Minibinder edits against a Natronoarchaeum Halobacterial output domain

The target is a Halobacterial output domain-containing protein from Natronoarchaeum.

Target sequence: MPITNAPTHVDFDAAAATELAREQSDDRVIVAAEYTVEEFQVLYASDRVLEEYDDPGALDDVGDRLHSYMHVDFTERKLFEDLYPPAKETRGFVTYTDYTTVVRVLDGAEGLYLSFEPGVAVTPIVDEVADIVTQ

Starting binder sequence: SEAERRIREIYRELERIVEELEREVEELGDRAAELYLEGLEEDFEIFKRAIEEGKSPKRVFRYARLAYNIADILKQKIEAVRRRRQ

Structure prediction before any mutation:
Amino acid sequence: MPITNAPTHVDFDAAAATELAREQSDDRVIVAAEYTVEEFQVLYASDRVLEEYDDPGALDDVGDRLHSYMHVDFTERKLFEDLYPPAKETRGFVTYTDYTTVVRVLDGAEGLYLSFEPGVAVTPIVDEVADIVTQ
Amino acid sequence: SEAERRIREIYRELERIVEELEREVEELGDRAAELYLEGLEEDFEIFKRAIEEGKSPKRVFRYARLAYNIADILKQKIEAVRRRRQ
Repeated sequence: MPITNAPTHVDFDAAAATELAREQSDDRVIVAAEYTVEEFQVLYASDRVLEEYDDPGALDDVGDRLHSYMHVDFTERKLFEDLYPPAKETRGFVTYTDYTTVVRVLDGAEGLYLSFEPGVAVTPIVDEVADIVTQ
Repeated sequence: SEAERRIREIYRELERIVEELEREVEELGDRAAELYLEGLEEDFEIFKRAIEEGKSPKRVFRYARLAYNIADILKQKIEAVRRRRQ
């Protein structure tokens, strides 16, 4: 059974955004997580993630490493807003790798991390998730 | 304890890193470096607050990792700016 945890760190409806991402991707979300500068929590992890990490401590360690990179998003967004003055806000970042496509959607100092199987068309998903995250 | 000793070592090291980078960024006058320094200073404050509030060593080490990571990025940005100005 996949992991599902209630969000506790962000104000936006991260549970609804995660469900939307799963529906829109035909259930091809690998991991969903909420994060701020200070906190990171996995909200959803597919069965395939659970197969790779038998030890819950190992999954926590991977999350801690991920958070140490992703928390920098809140600085990086400011750099882009400074570089492109007409931009009012940075909506997020997309990283395409040969293993996964990672979407991170931001609202102020809060974020939603979503990883997808490669090949998922993420632009319409980002748009709908951003509508939830920025409400 | 070993955790307390390690935390004190990390505190001294991060304090030294932050102070050095504050000086370098001030001398540099680069906007991107200033923004990374703000992020590093925030991470360092979170780390200090965790110690003051008596958070577990695991939590304190985690916050230290956040600070170290952004500090490494800031060092790279400073070096890149200096190379451009040579």

All structures and binding effects here are computed estimates that only experiments could confirm.

Binding after R59Q/Y63R is predicted to be about the same. In the binder's third helix, Q59 gives up the salt bridge to target E39, while R63 keeps the tyrosine's packing against target E38 and pairs with both glutamates. Moving the positive charge along this acidic loop may be an even trade. The starting sequence remains the working design.

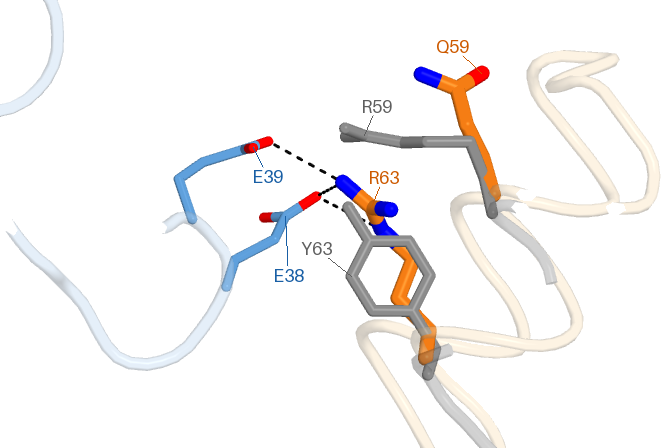
R59Q/Y63R beside target E38 and E39, with old side chains gray, new ones orange and target residues blue. Throughout, dashed lines are the polar contacts of just the one model drawn; a bond that most other predictions lack is treated as absent in the text.

Under the L35E/R59E variant, interaction with the target is expected to be roughly unaffected. In the binder's second helix, E35 turns a packing contact with target K78 into a salt bridge and still rests on target L79. E59 loses the bridge to target E39, which the new pairing and some extra packing on target V72 and L79 may offset. Neither edit is kept.

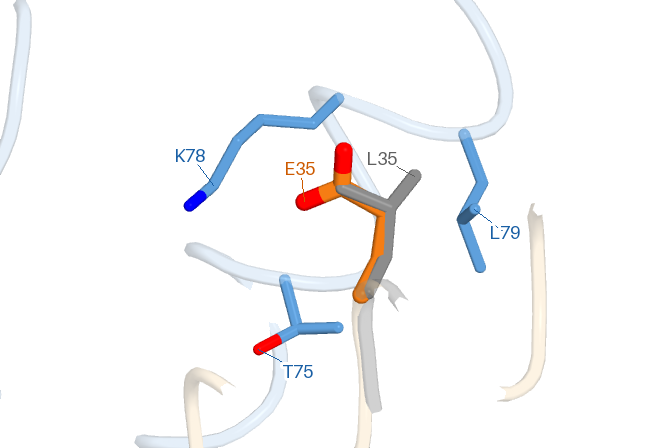
L35E with target T75, K78 and L79.

N69V seems, in the prediction, to help binding. The binder's asparagine hydrogen-bonds to the backbone of target S68 and lies against target Y69, whereas valine simply packs on both. A compact nonpolar group probably suits this spot better than an amide that must shed water to fit. N69V enters the working design.

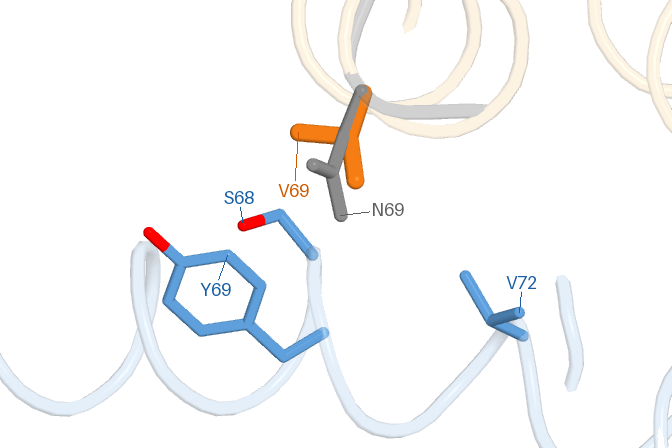
N69V with target S68, Y69 and V72.

In the I46T variant, predicted recognition of the target is poorer. Both side chains pack against target E38 from the second helix, so the contacts alone do not explain the drop. The smaller, more polar threonine may cover the loop less well. I46 stays.

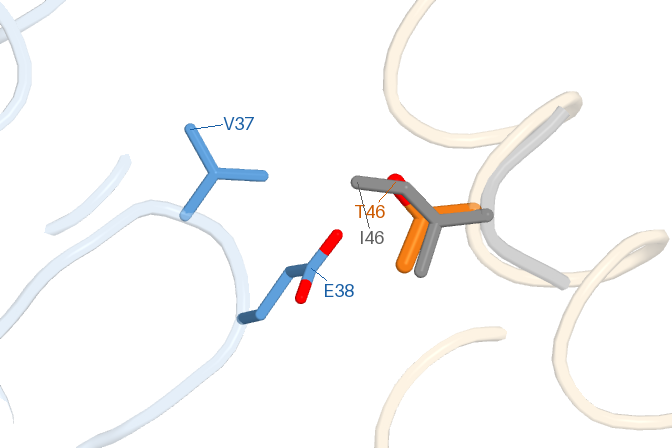
I46T with target V37 and E38.

Computed affinity after A32E/E42D/D43Q/I73R is greatly reduced, and no reliable complex emerges. In the working design, A32 and E42 only graze target L79 and V37, D43 hydrogen-bonds to target H71, and I73 packs on target V72. Putting charges beside nonpolar residues or disturbing the histidine's partner could each be costly, but the effects cannot be separated. All are dropped.

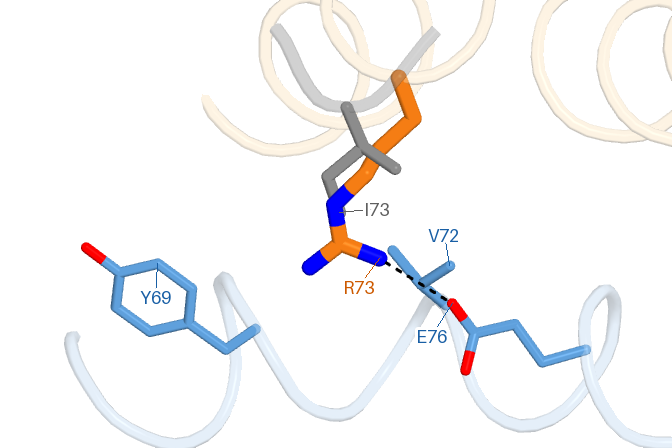
I73R with target Y69, V72 and E76.

When R31K/L35M/Y36M/E42G is modeled, the complex is strongly destabilized, leaving the binder without a dependable placement. The original R31 pairs with target D82, L35 packs on target K78 and L79, and Y36 covers target T75 and L79 while hydrogen-bonding to target E76. Methionine lacks tyrosine's ring and hydroxyl, and glycine may loosen the second helix. The working design is unchanged.

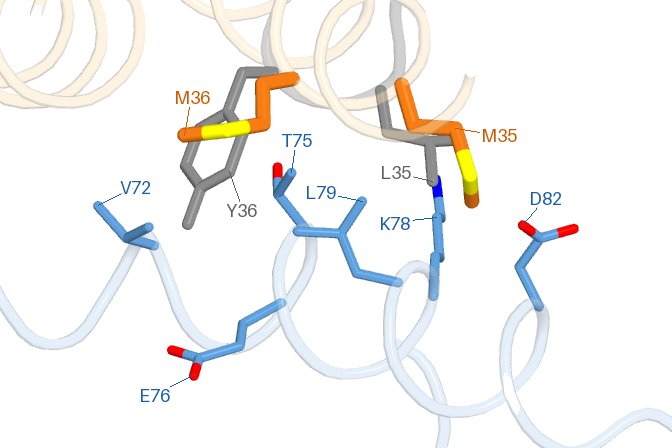
L35M and Y36M with target V72, T75, E76, K78, L79 and D82.

Binding after V60I/V69N/L74Y/R85Q is predicted to be much weaker. The restored N69 merely brushes target S68 and loses valine's packing on target Y69. Y74 newly reaches target T75, while binder Y36 loses its hold on target T75 and E76, suggesting that the added ring crowds it. Binder positions 60 and 85 make no lasting contact either way. The set is discarded.

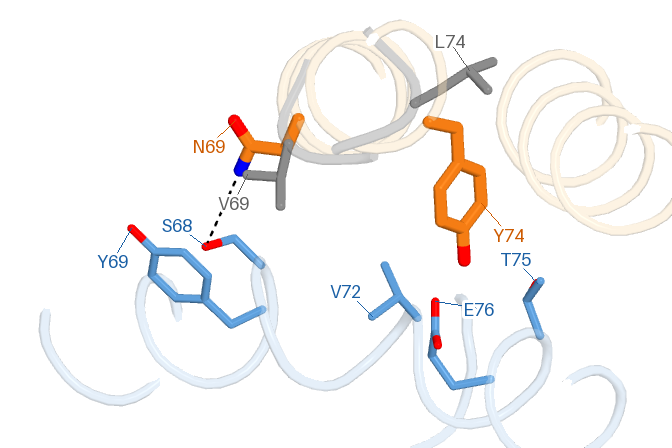
V69N and L74Y with target S68, Y69, V72, T75 and E76.

Under the L35I/R65H variant, interaction with the target is expected to be disfavoured. I35 keeps leucine's contacts and adds target D82, but H65 hardly reaches target S68, where the longer arginine packs. That loss may outweigh the added packing, though the edits are not tested separately. The pair is not adopted.

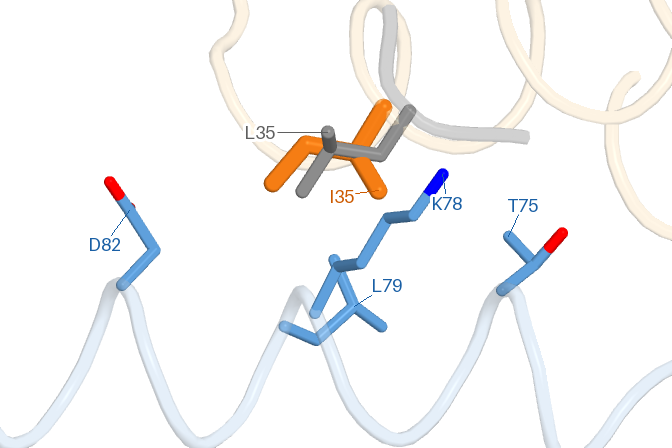
L35I with target T75, K78, L79 and D82.

L35S/Y36A/E42W/L66K seems to hurt modeled binding badly, with no convincing complex formed. Serine and alanine remove much of the binder surface that covers target T75, K78 and L79. Lysine brings a charge to where L66 packs on target H67, S68 and H71, and tryptophan adds bulk near target V37. Any of these could contribute, and none is kept.

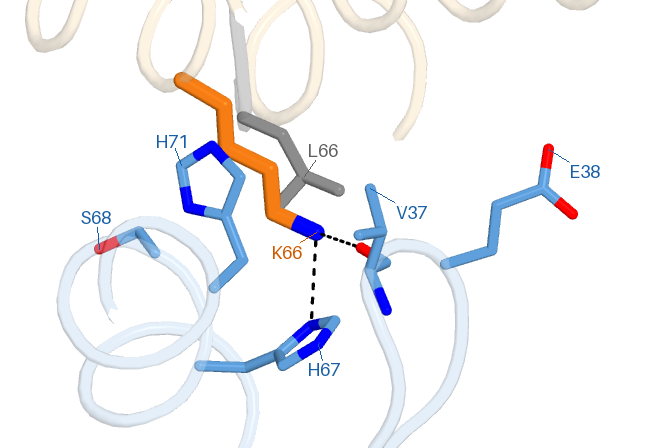
L66K with target V37, E38, H67, S68 and H71.

In the A32Q/L35Q/R59M/L66V variant, predicted recognition is far poorer, and the binding arrangement is too uncertain to read contacts from. The glutamines put polar groups by target L79, methionine cannot form R59's salt bridge to target E39, and valine shortens the side chain facing target H67 and H71. The losses plausibly add up. The working design stands.

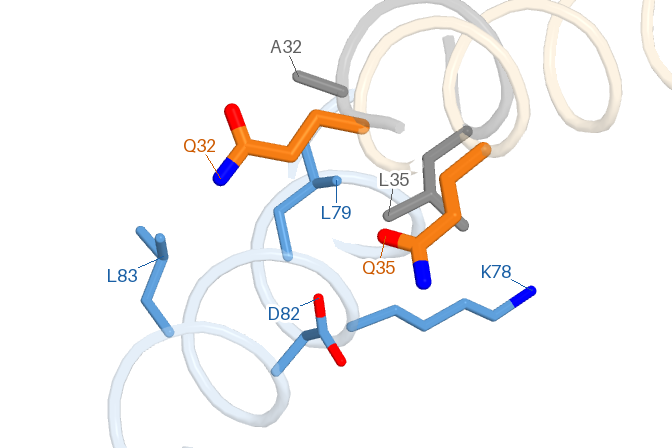
A32Q and L35Q with target K78, L79, D82 and L83.

Predicted affinity after L35I/L66H is improved. H66 preserves the packing on target H67, S68 and H71 and adds a hydrogen bond to the backbone of target V37, which leucine's side chain cannot make. I35 again reaches target D82 and binder Y36 gains target V72, although binder R62 loses a salt bridge to target D64. Since L35I also appears in a poorer variant, H66 is a plausible source of the gain, but it is not isolated. Both join the working design.

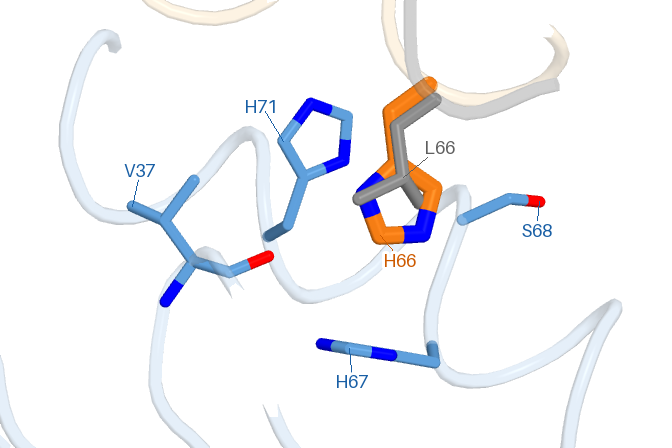
L66H with target V37, H67, S68 and H71.

When R65Q/V69Y is modeled, the complex is destabilized. Y69 on the binder packs against target S68, Y69 and V72 more fully than valine does, and binder R62 regains its bridge to target D64. Q65, however, loses the arginine's packing on target R65 and only skims target S68. Either the shorter side chain or the bulky ring could be responsible, so more contact need not mean a better fit. Both are dropped.

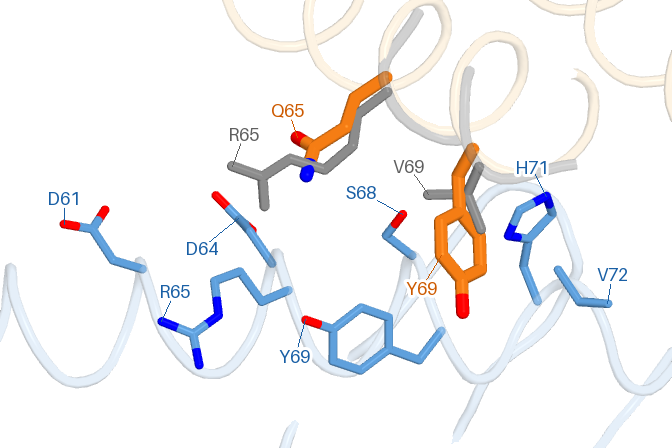
R65Q/V69Y with target D61, D64, R65, S68, Y69, H71 and V72.

Binding after A32T/Y36G/R62E/Y63R is predicted to be far weaker, with no trustworthy placement. Glycine removes all of Y36's side-chain contacts, from target V72 to L79. E62 puts a negative charge near target E38, E39 and D64, and R63 replaces a tyrosine that now hydrogen-bonds to the backbone of target E38. T32 alters only a marginal contact with target L79. Lost packing and charge repulsion are likely contributors, and nothing carries forward.

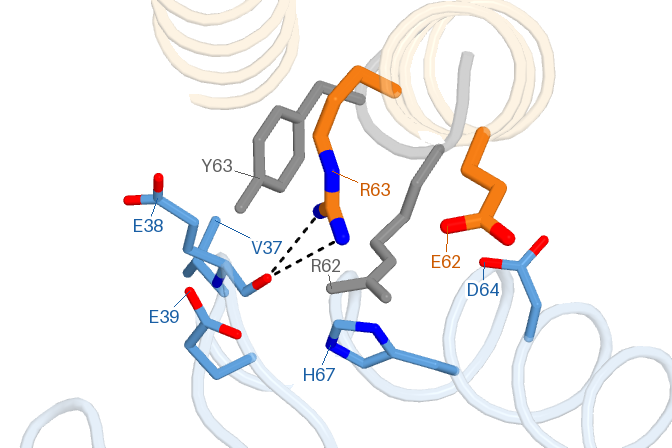
R62E and Y63R with target V37, E38, E39, D64 and H67.

Under the K58R/R62T variant, interaction with the target is expected to be essentially unaffected. Where K58 only brushes the target's aspartates, R58 packs on target D60 and forms a salt bridge with target D64. T62 retains just part of the arginine's already faint contact. The new bridge brings no clear net gain, and the working design stays as it is.

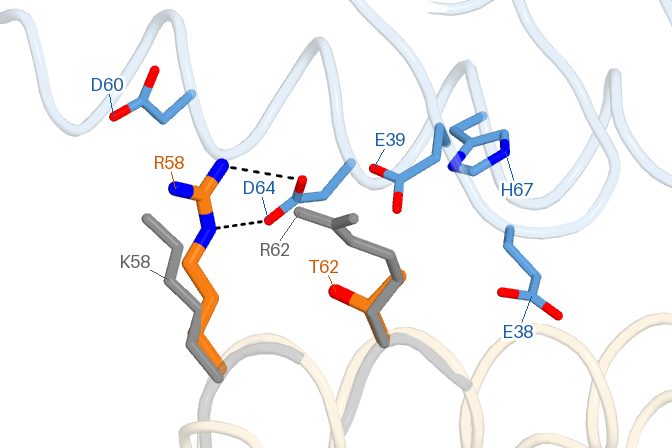
K58R/R62T with target E38, E39, D60, D64 and H67.

K58R/R59K/R62T/A64G seems to help binding in the model. R58 now forms salt bridges with both target D60 and D64, and K59 maintains the one to target E39. T62 touches the target only lightly, and G64 has no steady contact. The difference from the previous step is R59K/A64G, which may let the third helix settle so that R58 engages more fully. The whole set enters the working design.

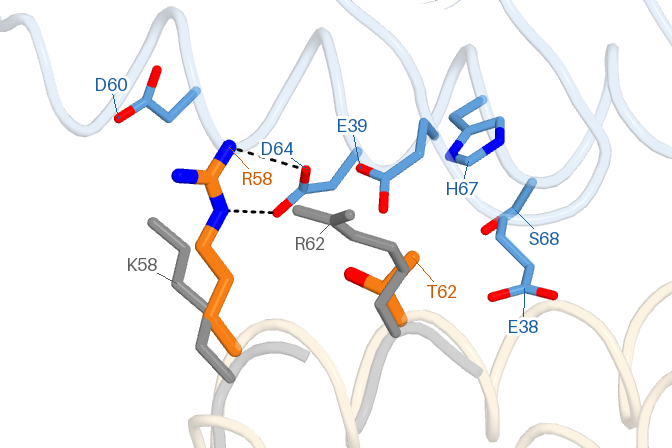
K58R and R62T with target E38, E39, D60, D64, H67 and S68.

In the D43V/Y63F/V69N/I70R variant, predicted recognition is much poorer. V43 loses the hydrogen bond to target H71, F63 loses the one to the backbone of target E38, and N69 gives up packing on target Y69. Binder R58 and R65 also slip off target D60 and S68. R70 hydrogen-bonds to target H71 and T75, where isoleucine only packs on H71, but this apparently does not compensate. None is kept.

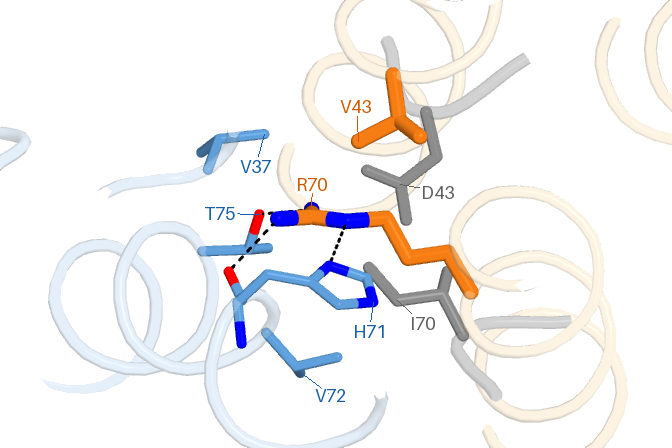
D43V and I70R with target V37, H71, V72 and T75.

Computed affinity after R58I/R65K is sharply reduced. The uncharged I58 loses all steady contact with target D60 and D64, while K65 still packs on target S68. The missing salt bridges are the likelier cause, though lysine may contribute. Both arginines stay.

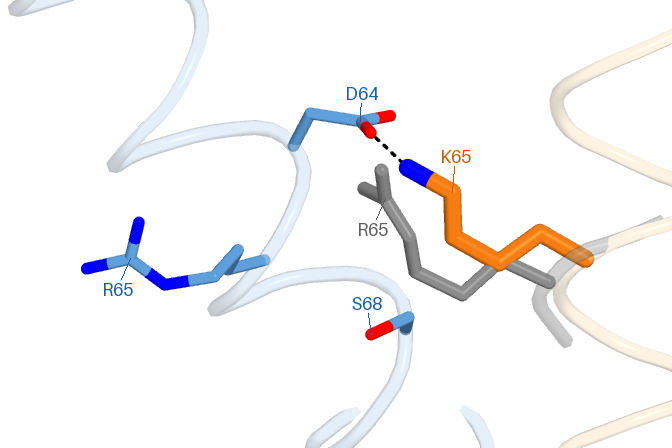
R65K with target D64, R65 and S68.

The best design carries L35I/K58R/R59K/R62T/A64G/L66H/N69V. It is predicted to bind far better than the start, with a confidently modeled interface.

Final binder sequence: SEAERRIREIYRELERIVEELEREVEELGDRAAEIYLEGLEEDFEIFKRAIEEGKSPRKVFTYGRHAYVIADILKQKIEAVRRRRQ

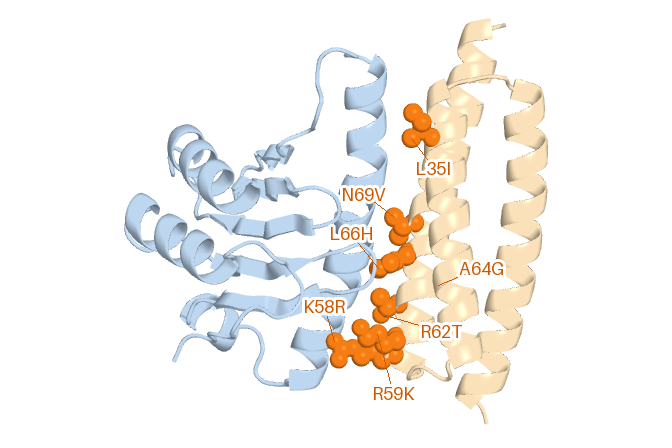
The final complex, with the target pale blue, the binder pale orange and side chains that differ from the start as orange spheres.

The predictions favor a binder that packs along the target's helical surface from S68 to L79 and meets the surrounding acidic residues with positive charges. On the binder, that means arginine at 58 for target D60 and D64, a basic residue at 59 for target E39, and R49 and R31 for target E38 and D82. The packing comes from I35 and Y36 around target L79, I46 on the target's loop, and branched nonpolar residues at 69, 70 and 73 against target Y69, H71 and V72. Binder D43, Y63 and H66 supply hydrogen bonds to target H71, the loop backbone and S68, and arginine is preferred at binder position 65.

The predictions argue against threonine at binder position 46 and asparagine at 69. Replacing Y36, D43 or R65, removing the charge at 58 and adding bulk at 74 also look risky, although that evidence comes only from combined edits.